Scientist: The target is cyanate hydratase from Bacillota, with the sequence MERAEVTQQVIEAKRRLGLKWKDIAGAIGRSEAWTATALLGQAPLSPEEAQKVGSLLELPEDVVQALTVIPYRGTTVPMPPTDPVLYRFYEILLVYGPALKELIHEKFGDGIMSAIDFEMSVRRVEDPKGDRVHVVMNGKFLPYRKW

The starting antibody Fv, numbered sequentially along its heavy (H:) and light (L:) chains, is VH: QVQLQQSGADLVRPGASVKLSCTASGFTLTRLYMHWVKQRPEQGLEWIGRIRPSDGSTKYAPKFQDKATLTADTSSNTAYLQLSSLTSEDTAVYYCGRFHPKPSWGQGTTLTVSS VL: DIVMTQSQKLMSTSVGDRVSITCKASQIINIMFAWYQQKPGQSPKPLIYLAQTRFTGVPDRFTGSGSGTDFTLTINNVQSDDLADYFCLQFVDLPDTFGAGTKLELK

Structure prediction before any mutation:
């Protein structure tokens, strides 16, 4: 079974049951962002986590087993992204990326923010002039080594 | 207006078999599981098993592995619980439904096994 | 099998009181947990799913709390219509298992 079909069955089950990402995250004891990342095919679940997701979403056993397979990462979004939601994050890097890099280097030195030792959250922040999307990224600073 | 209508009360002799039915209205039996539960006053609620009506796949509690057979007929929108080799221990109320995550229970079927 | 223990079989209360019914799982089940109400001659009625979410039509005086192994159903301002048996259910591992129930009755 192709991973895209596994992911489609997960998303369809979530819709049929009227469950939110927070419900699924609560079932496995992980954050919403990580849970969505894994179930959209970009991280494996442990066998125990996969069984809990399968119980909650009423998934077939072959789908549950497929959720534990280490995925080929980075294959589900084209570069550059064509979806408008995703493209706006890409556009942020095109416009503000030079400033972001300058500020990181000024505060930390020659290095990068880890995308592995990393966590992320998305919140809706209410505002009378229109609600805000609040994205927080928290990653370990990794200095470039001299060798 | 989702409803699960179960078959009526039944009186049967030991050693016989019985087939209990559960008919859905207001929705179509789908990829979601239909579950069966046994209730006795002193033994409480016991999960029997589940069936996915779309492909017929089943899981049973070990206690019911050789006692119960679950089937479904999507054309009649009906799930079935067959109980074999009946004994007095099988006297109970039997419920069908979705018990989690978002439950919908049938009204129950009383089965009496008596000589 | 995961054992669901409701340590109180019977609780006496008065209309208007606050009552807490507990259920303990023999192992960690996170939020894969539900509460049911059952009156004589009726099927169990859902109250709370995913440990804390009220089922549609359940009054807000019913609240569920807990995660992991220890779960509580709290009924604020008990009404005469709330006098029933209350059961817990886990559905993290097969077989699904229920608590033995707690009967709530009037003093």

Colleague: All structures and binding effects here are model predictions, so experiments might show something different.

Scientist: What does H:R52S+H:R98P do to the starting design?

Colleague: It is predicted to be very harmful. In the starting design, H:R52 in CDR-H2 hydrogen bonds to the backbone of the target's E58 and rests against its P60, while H:R98 in CDR-H3 forms a salt bridge with E58. The mutant has no reliable bound structure. Serine is probably too short to replace the first arginine, and proline removes the second one's charge while constraining the backbone. Either change could be responsible.

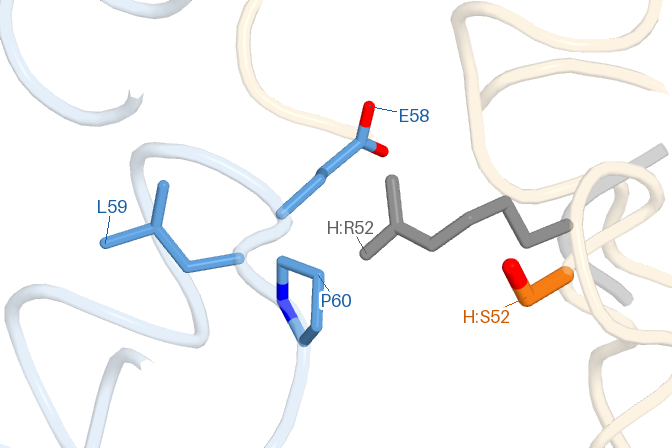
H:R52S near target E58, L59 and P60, with the old side chain gray, the new one orange and the target's residues blue. The close-ups each come from a single predicted structure, whose polar contacts are dashed; some don't hold up in repeat predictions, and the text doesn't count them.

Scientist: How about H:Y33V+H:P101W?

Colleague: That pair is also predicted to be very harmful. H:Y33 in CDR-H1 lies against target E58 and hydrogen bonds to it through its own backbone; valine keeps only the packing. H:P101 in CDR-H3 meets a hydrophobic patch of target leucines, L17, L19 and L56. Tryptophan keeps these, reaches D23 and bonds to the L17 backbone. Other polar contacts appear, but H:R31 loses its salt bridge to target E12, and H:L32 leaves L17 and E58. The large ring may be forcing its neighbours to rearrange, though the valine could equally be the problem.

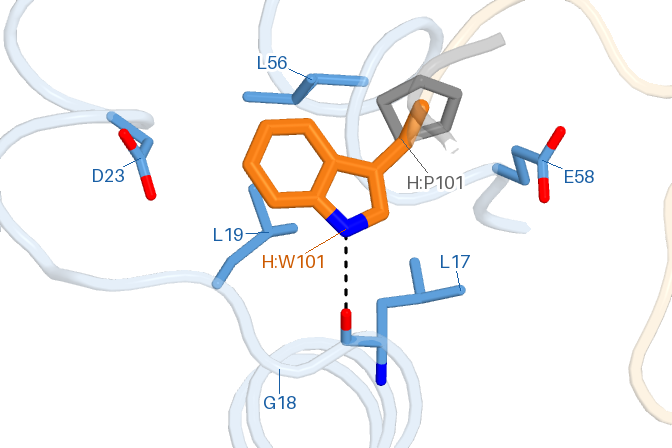
H:P101W with target L17, L19, D23 and L56.

Scientist: What happens with H:L32N+H:R52K?

Colleague: The predicted effect is severely harmful. H:L32 in CDR-H1 normally nestles against target R16, L17 and E58, and asparagine puts a polar amide in that partly greasy spot. Lysine keeps the charge of H:R52 but lacks its flat guanidinium group. The complex cannot be modelled with confidence, so I can't say which difference matters.

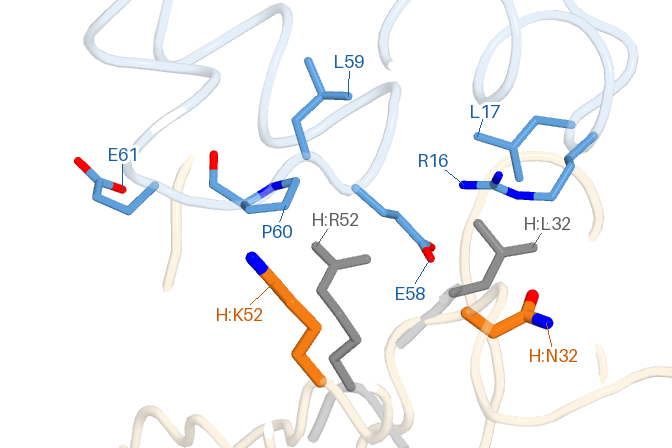
H:L32N+H:R52K laid onto the earlier design's pose, near target R16, L17, E58 and P60.

Scientist: And glutamine at 52, in H:R52Q+L:L50I?

Colleague: This mutant is predicted to be harmful. Glutamine preserves both the bond to the target's E58 backbone and the contact with P60. In CDR-L2, however, L:L50 sits against target D23, whereas isoleucine only grazes D23 and L56. The antibody shifts, costing the H:R98 salt bridge to E58, the H:P101 contact with L56 and a hydrogen bond from H:K102 to the target's G18 backbone. A substitution can keep its local contacts while the wider interface suffers.

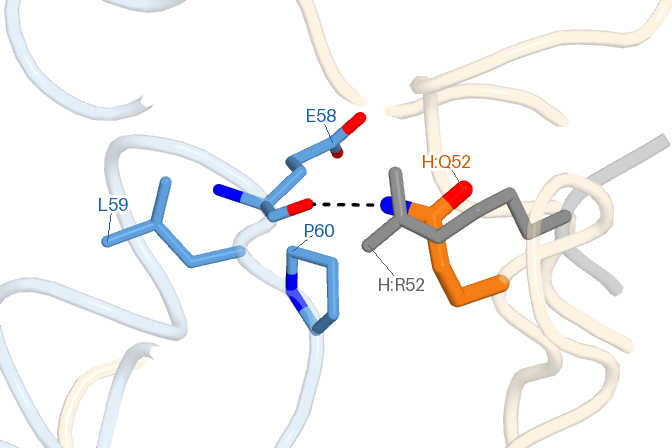
H:R52Q beside target E58, L59 and P60.

Scientist: What do you get from H:L32Y+H:H100T?

Colleague: A result that is predicted to be harmful. Tyrosine at H:32 keeps target L17 but gives up R16 and E58. In CDR-H3, H:H100 hardly reaches E58, and threonine now hydrogen bonds to it. H:R31 also gains a backbone bond to R16. Yet the same three contacts from H:R98, H:P101 and H:K102 disappear. The new bond to E58 may be a poor exchange for its salt bridge.

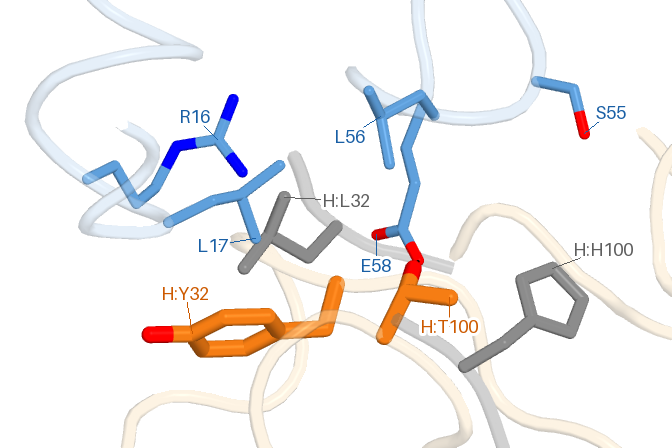
H:L32Y+H:H100T among target R16, L17, S55, L56 and E58.

Scientist: What about H:L32F+L:I31M?

Colleague: Again the prediction is harmful. Methionine in CDR-L1 lies on target G26 just as L:I31 does. Phenylalanine behaves like tyrosine at H:32, retaining only L17, with the same H:R31 gain and the same three CDR-H3 losses. Since two mutants with different partner mutations share this pattern, I suspect an aromatic ring at H:32 unsettles the neighbouring loop.

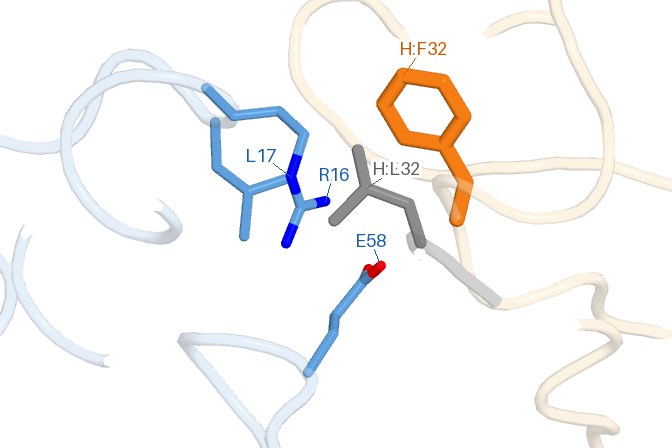
H:L32F with target R16, L17 and E58.

Scientist: How does H:Y33N+L:L50V fare?

Colleague: It is predicted to be strongly harmful. No trustworthy complex emerges, so I can only reason from the old contacts. Asparagine offers target E58 less surface than the H:Y33 ring, and valine is shorter than L:L50 and may fall short of target D23. Both could leave gaps.

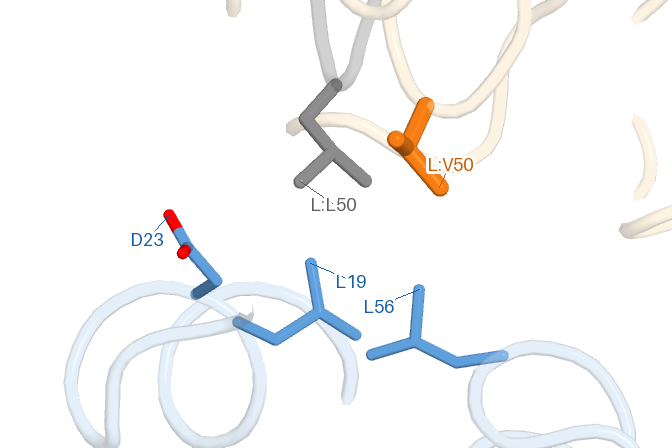
L:L50V near target L19, D23 and L56.

Scientist: Suppose we reverse a charge, with H:R31E+L:F91L?

Colleague: The combination is predicted to be very harmful. H:R31 in CDR-H1 forms a salt bridge with target E12 and leans on target R16 despite their like charges. Glutamate might suit R16, but it would repel E12. L:F91 in CDR-L3 bonds to target S55 through its backbone, which leucine could in principle do too. With the binding geometry now uncertain, the charge reversal is only a suspect.

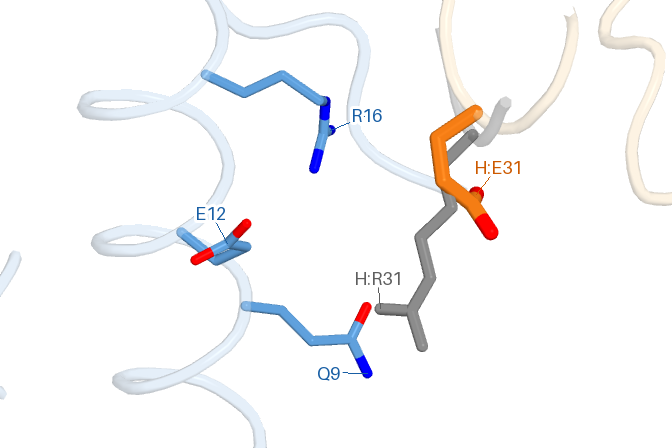
H:R31E near target Q9, E12 and R16.

Scientist: What about two tyrosines, H:L32Y+H:P101Y?

Colleague: Together they are predicted to be highly harmful. The original leucine and proline both touch target L17, so the mutant brings two large rings to the same small area. It has no dependable bound structure, but crowding would fit the earlier results with aromatics at either position.

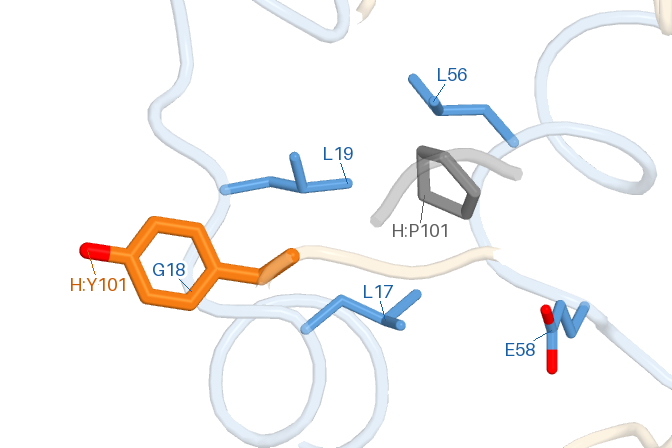
H:L32Y+H:P101Y laid onto the earlier design's pose, with H:P101Y shown near target L17, L19, L56 and E58.

Scientist: And H:R31Y+H:Y33F?

Colleague: Those are predicted to be very harmful too. Tyrosine at H:31 cannot form the salt bridge to target E12, and phenylalanine at H:33 keeps the ring beside E58 but drops the hydroxyl. The latter looks mild, yet the antibody's placement becomes unreliable, and the two effects can't be separated.

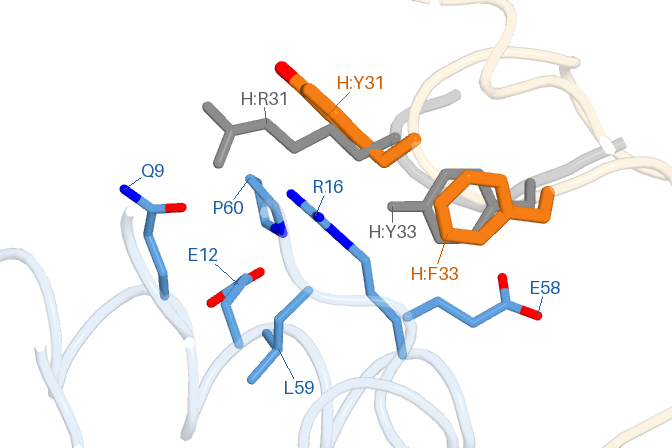
H:R31Y+H:Y33F with target E12, R16, E58, L59 and P60.

Scientist: What does H:Y33A+L:I31W do?

Colleague: It is predicted to be severely harmful. Alanine removes the ring that covers target E58. Tryptophan adds considerable bulk where L:I31 meets target G26, and because glycine has no side chain, the binder is already close to the target's backbone there. A cavity at one site and a clash at the other are plausible, though there is no convincing model of the complex to confirm either.

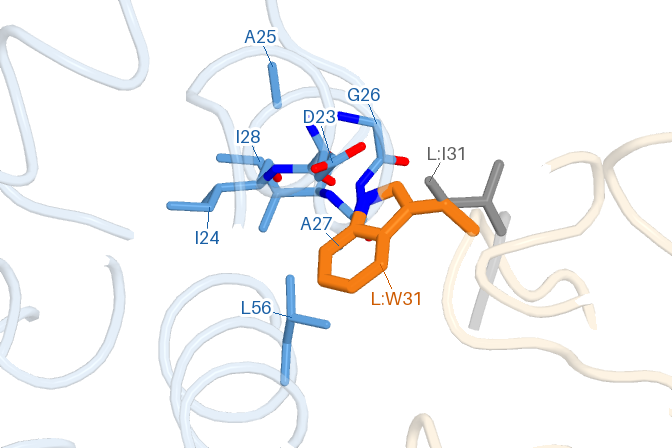
L:I31W laid onto the earlier design's pose, near target D23, G26, A27 and L56.

Scientist: What is the outcome for H:R52Y+H:P101V?

Colleague: This pair is predicted to be very helpful, and it becomes the running best. Tyrosine at H:52 keeps the bond to the target's E58 backbone and covers L59 as well as P60. Valine at H:101 stays on L17 and L19 but lets go of L56. Around them, H:Y33 picks up L59, H:R31 gains a backbone bond to R16, and H:K102 trades its G18 bond for packing on L17. H:L32 loses L17 and E58, so those contacts seem dispensable.

My inference is that a broad ring suits the nonpolar L59 and P60 surface, while a compact hydrophobic residue fits the leucine patch without crowding. Neither mutation appears alone, so they share the credit.

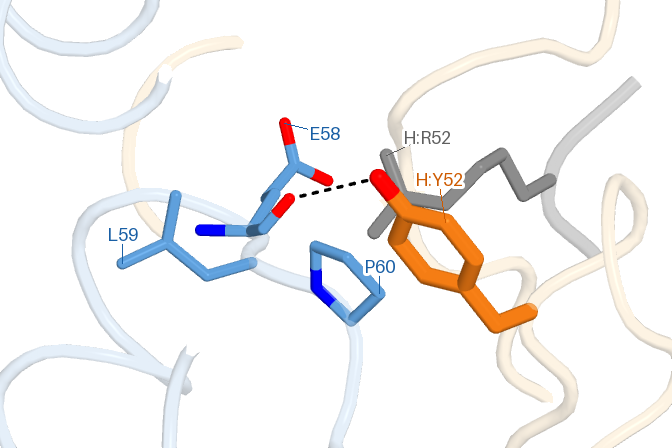
H:R52Y beside target E58, L59 and P60.

Scientist: With those two carried forward, what about H:Y33A+L:F91Q?

Colleague: Against the running best, it is predicted to be very harmful. H:Y33 now lies against target E58 and L59 and hydrogen bonds to both, while L:F91 only brushes S55 and L56. The mutant yields no credible bound arrangement. Losing the better connected tyrosine seems the likelier cause, although a polar glutamine could also disturb the antibody's own packing.

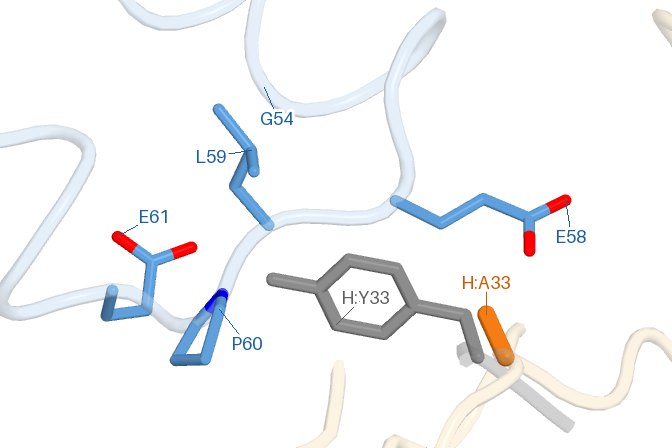
H:Y33A near target G54, E58, L59, P60 and E61.

Scientist: And L:I31V+L:F91P on the same background?

Colleague: That is predicted to be harmless, with no real gain, so the running best stays as it is. Valine still covers target G26, and proline skims S55 much as phenylalanine does. H:Y52 loses its bond to the E58 backbone and L:M32 loses contact with target K52, at no evident cost. This suggests that L:31 can be a little smaller and that the ring at L:91 contributes little in this background.

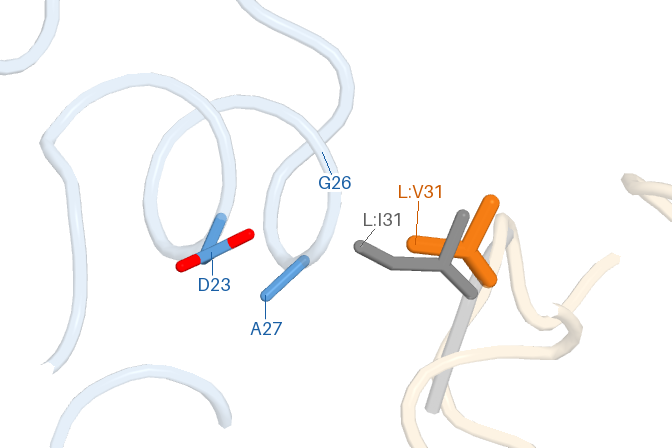
L:I31V with target D23, G26 and A27.

Scientist: What about H:Y33H+L:N30T?

Colleague: The mutant is predicted to be helpful and takes over as the running best. Histidine at H:33 still packs against target E58 and keeps the hydrogen bonds to E58 and the L59 backbone, though it no longer packs on L59. In CDR-L1, threonine preserves the bond that L:N30 makes to the target's A27 backbone and adds packing on A27, perhaps through its methyl group. H:Y52 again loses its E58 bond. These small shifts don't fully explain the gain or show which mutation supplies it.

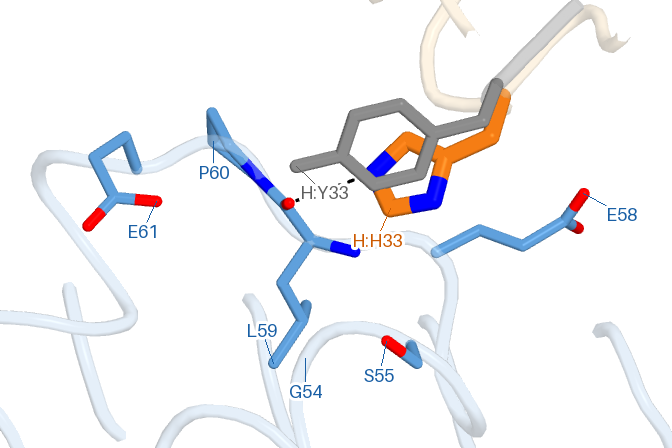
H:Y33H among target S55, E58, L59, P60 and E61.

Scientist: Which design comes out best overall?

Colleague: The one carrying H:Y33H+H:R52Y+H:P101V+L:N30T, which is predicted to be far better than the start and has a confidently modelled interface. Its sequence is VH: QVQLQQSGADLVRPGASVKLSCTASGFTLTRLHMHWVKQRPEQGLEWIGRIYPSDGSTKYAPKFQDKATLTADTSSNTAYLQLSSLTSEDTAVYYCGRFHVKPSWGQGTTLTVSS VL: DIVMTQSQKLMSTSVGDRVSITCKASQIITIMFAWYQQKPGQSPKPLIYLAQTRFTGVPDRFTGSGSGTDFTLTINNVQSDDLADYFCLQFVDLPDTFGAGTKLELK

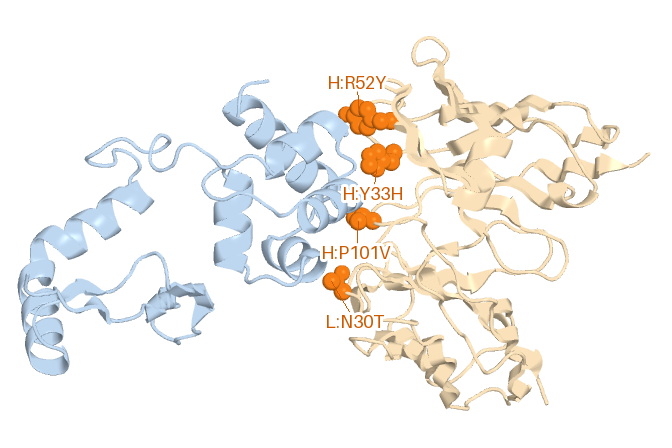
The whole final complex, with the target pale blue, the binder pale orange and the side chains that differ from the start as orange spheres.

Scientist: So what does this target want from a binder?

Colleague: The predictions favor a close fit along the target's loop from E58 to E61. That means a positive H:R98 paired with E58, a ring at H:33 that can also hydrogen bond, and tyrosine at H:52 covering L59 and P60, where its packing seems to matter more than its hydrogen bond. H:K59 adds a salt bridge to target E61, and H:R50 bonds to target S55.

At target L17 and L19, they favor a compact hydrophobic residue such as H:V101, with H:R31 and H:K102 hydrogen bonding to nearby R16. The light chain covers target D23, G26, A27, K52 and L56 with modest, mostly nonpolar side chains: L:T30, L:I31, L:M32, L:L50 and L:V92.

They argue against aromatics at H:32 or H:101, small residues at H:33, replacing H:R31 or L:L50, and changes that break the H:R98 salt bridge. Because every mutation comes paired with another, the warnings that recur across mutants deserve the most weight.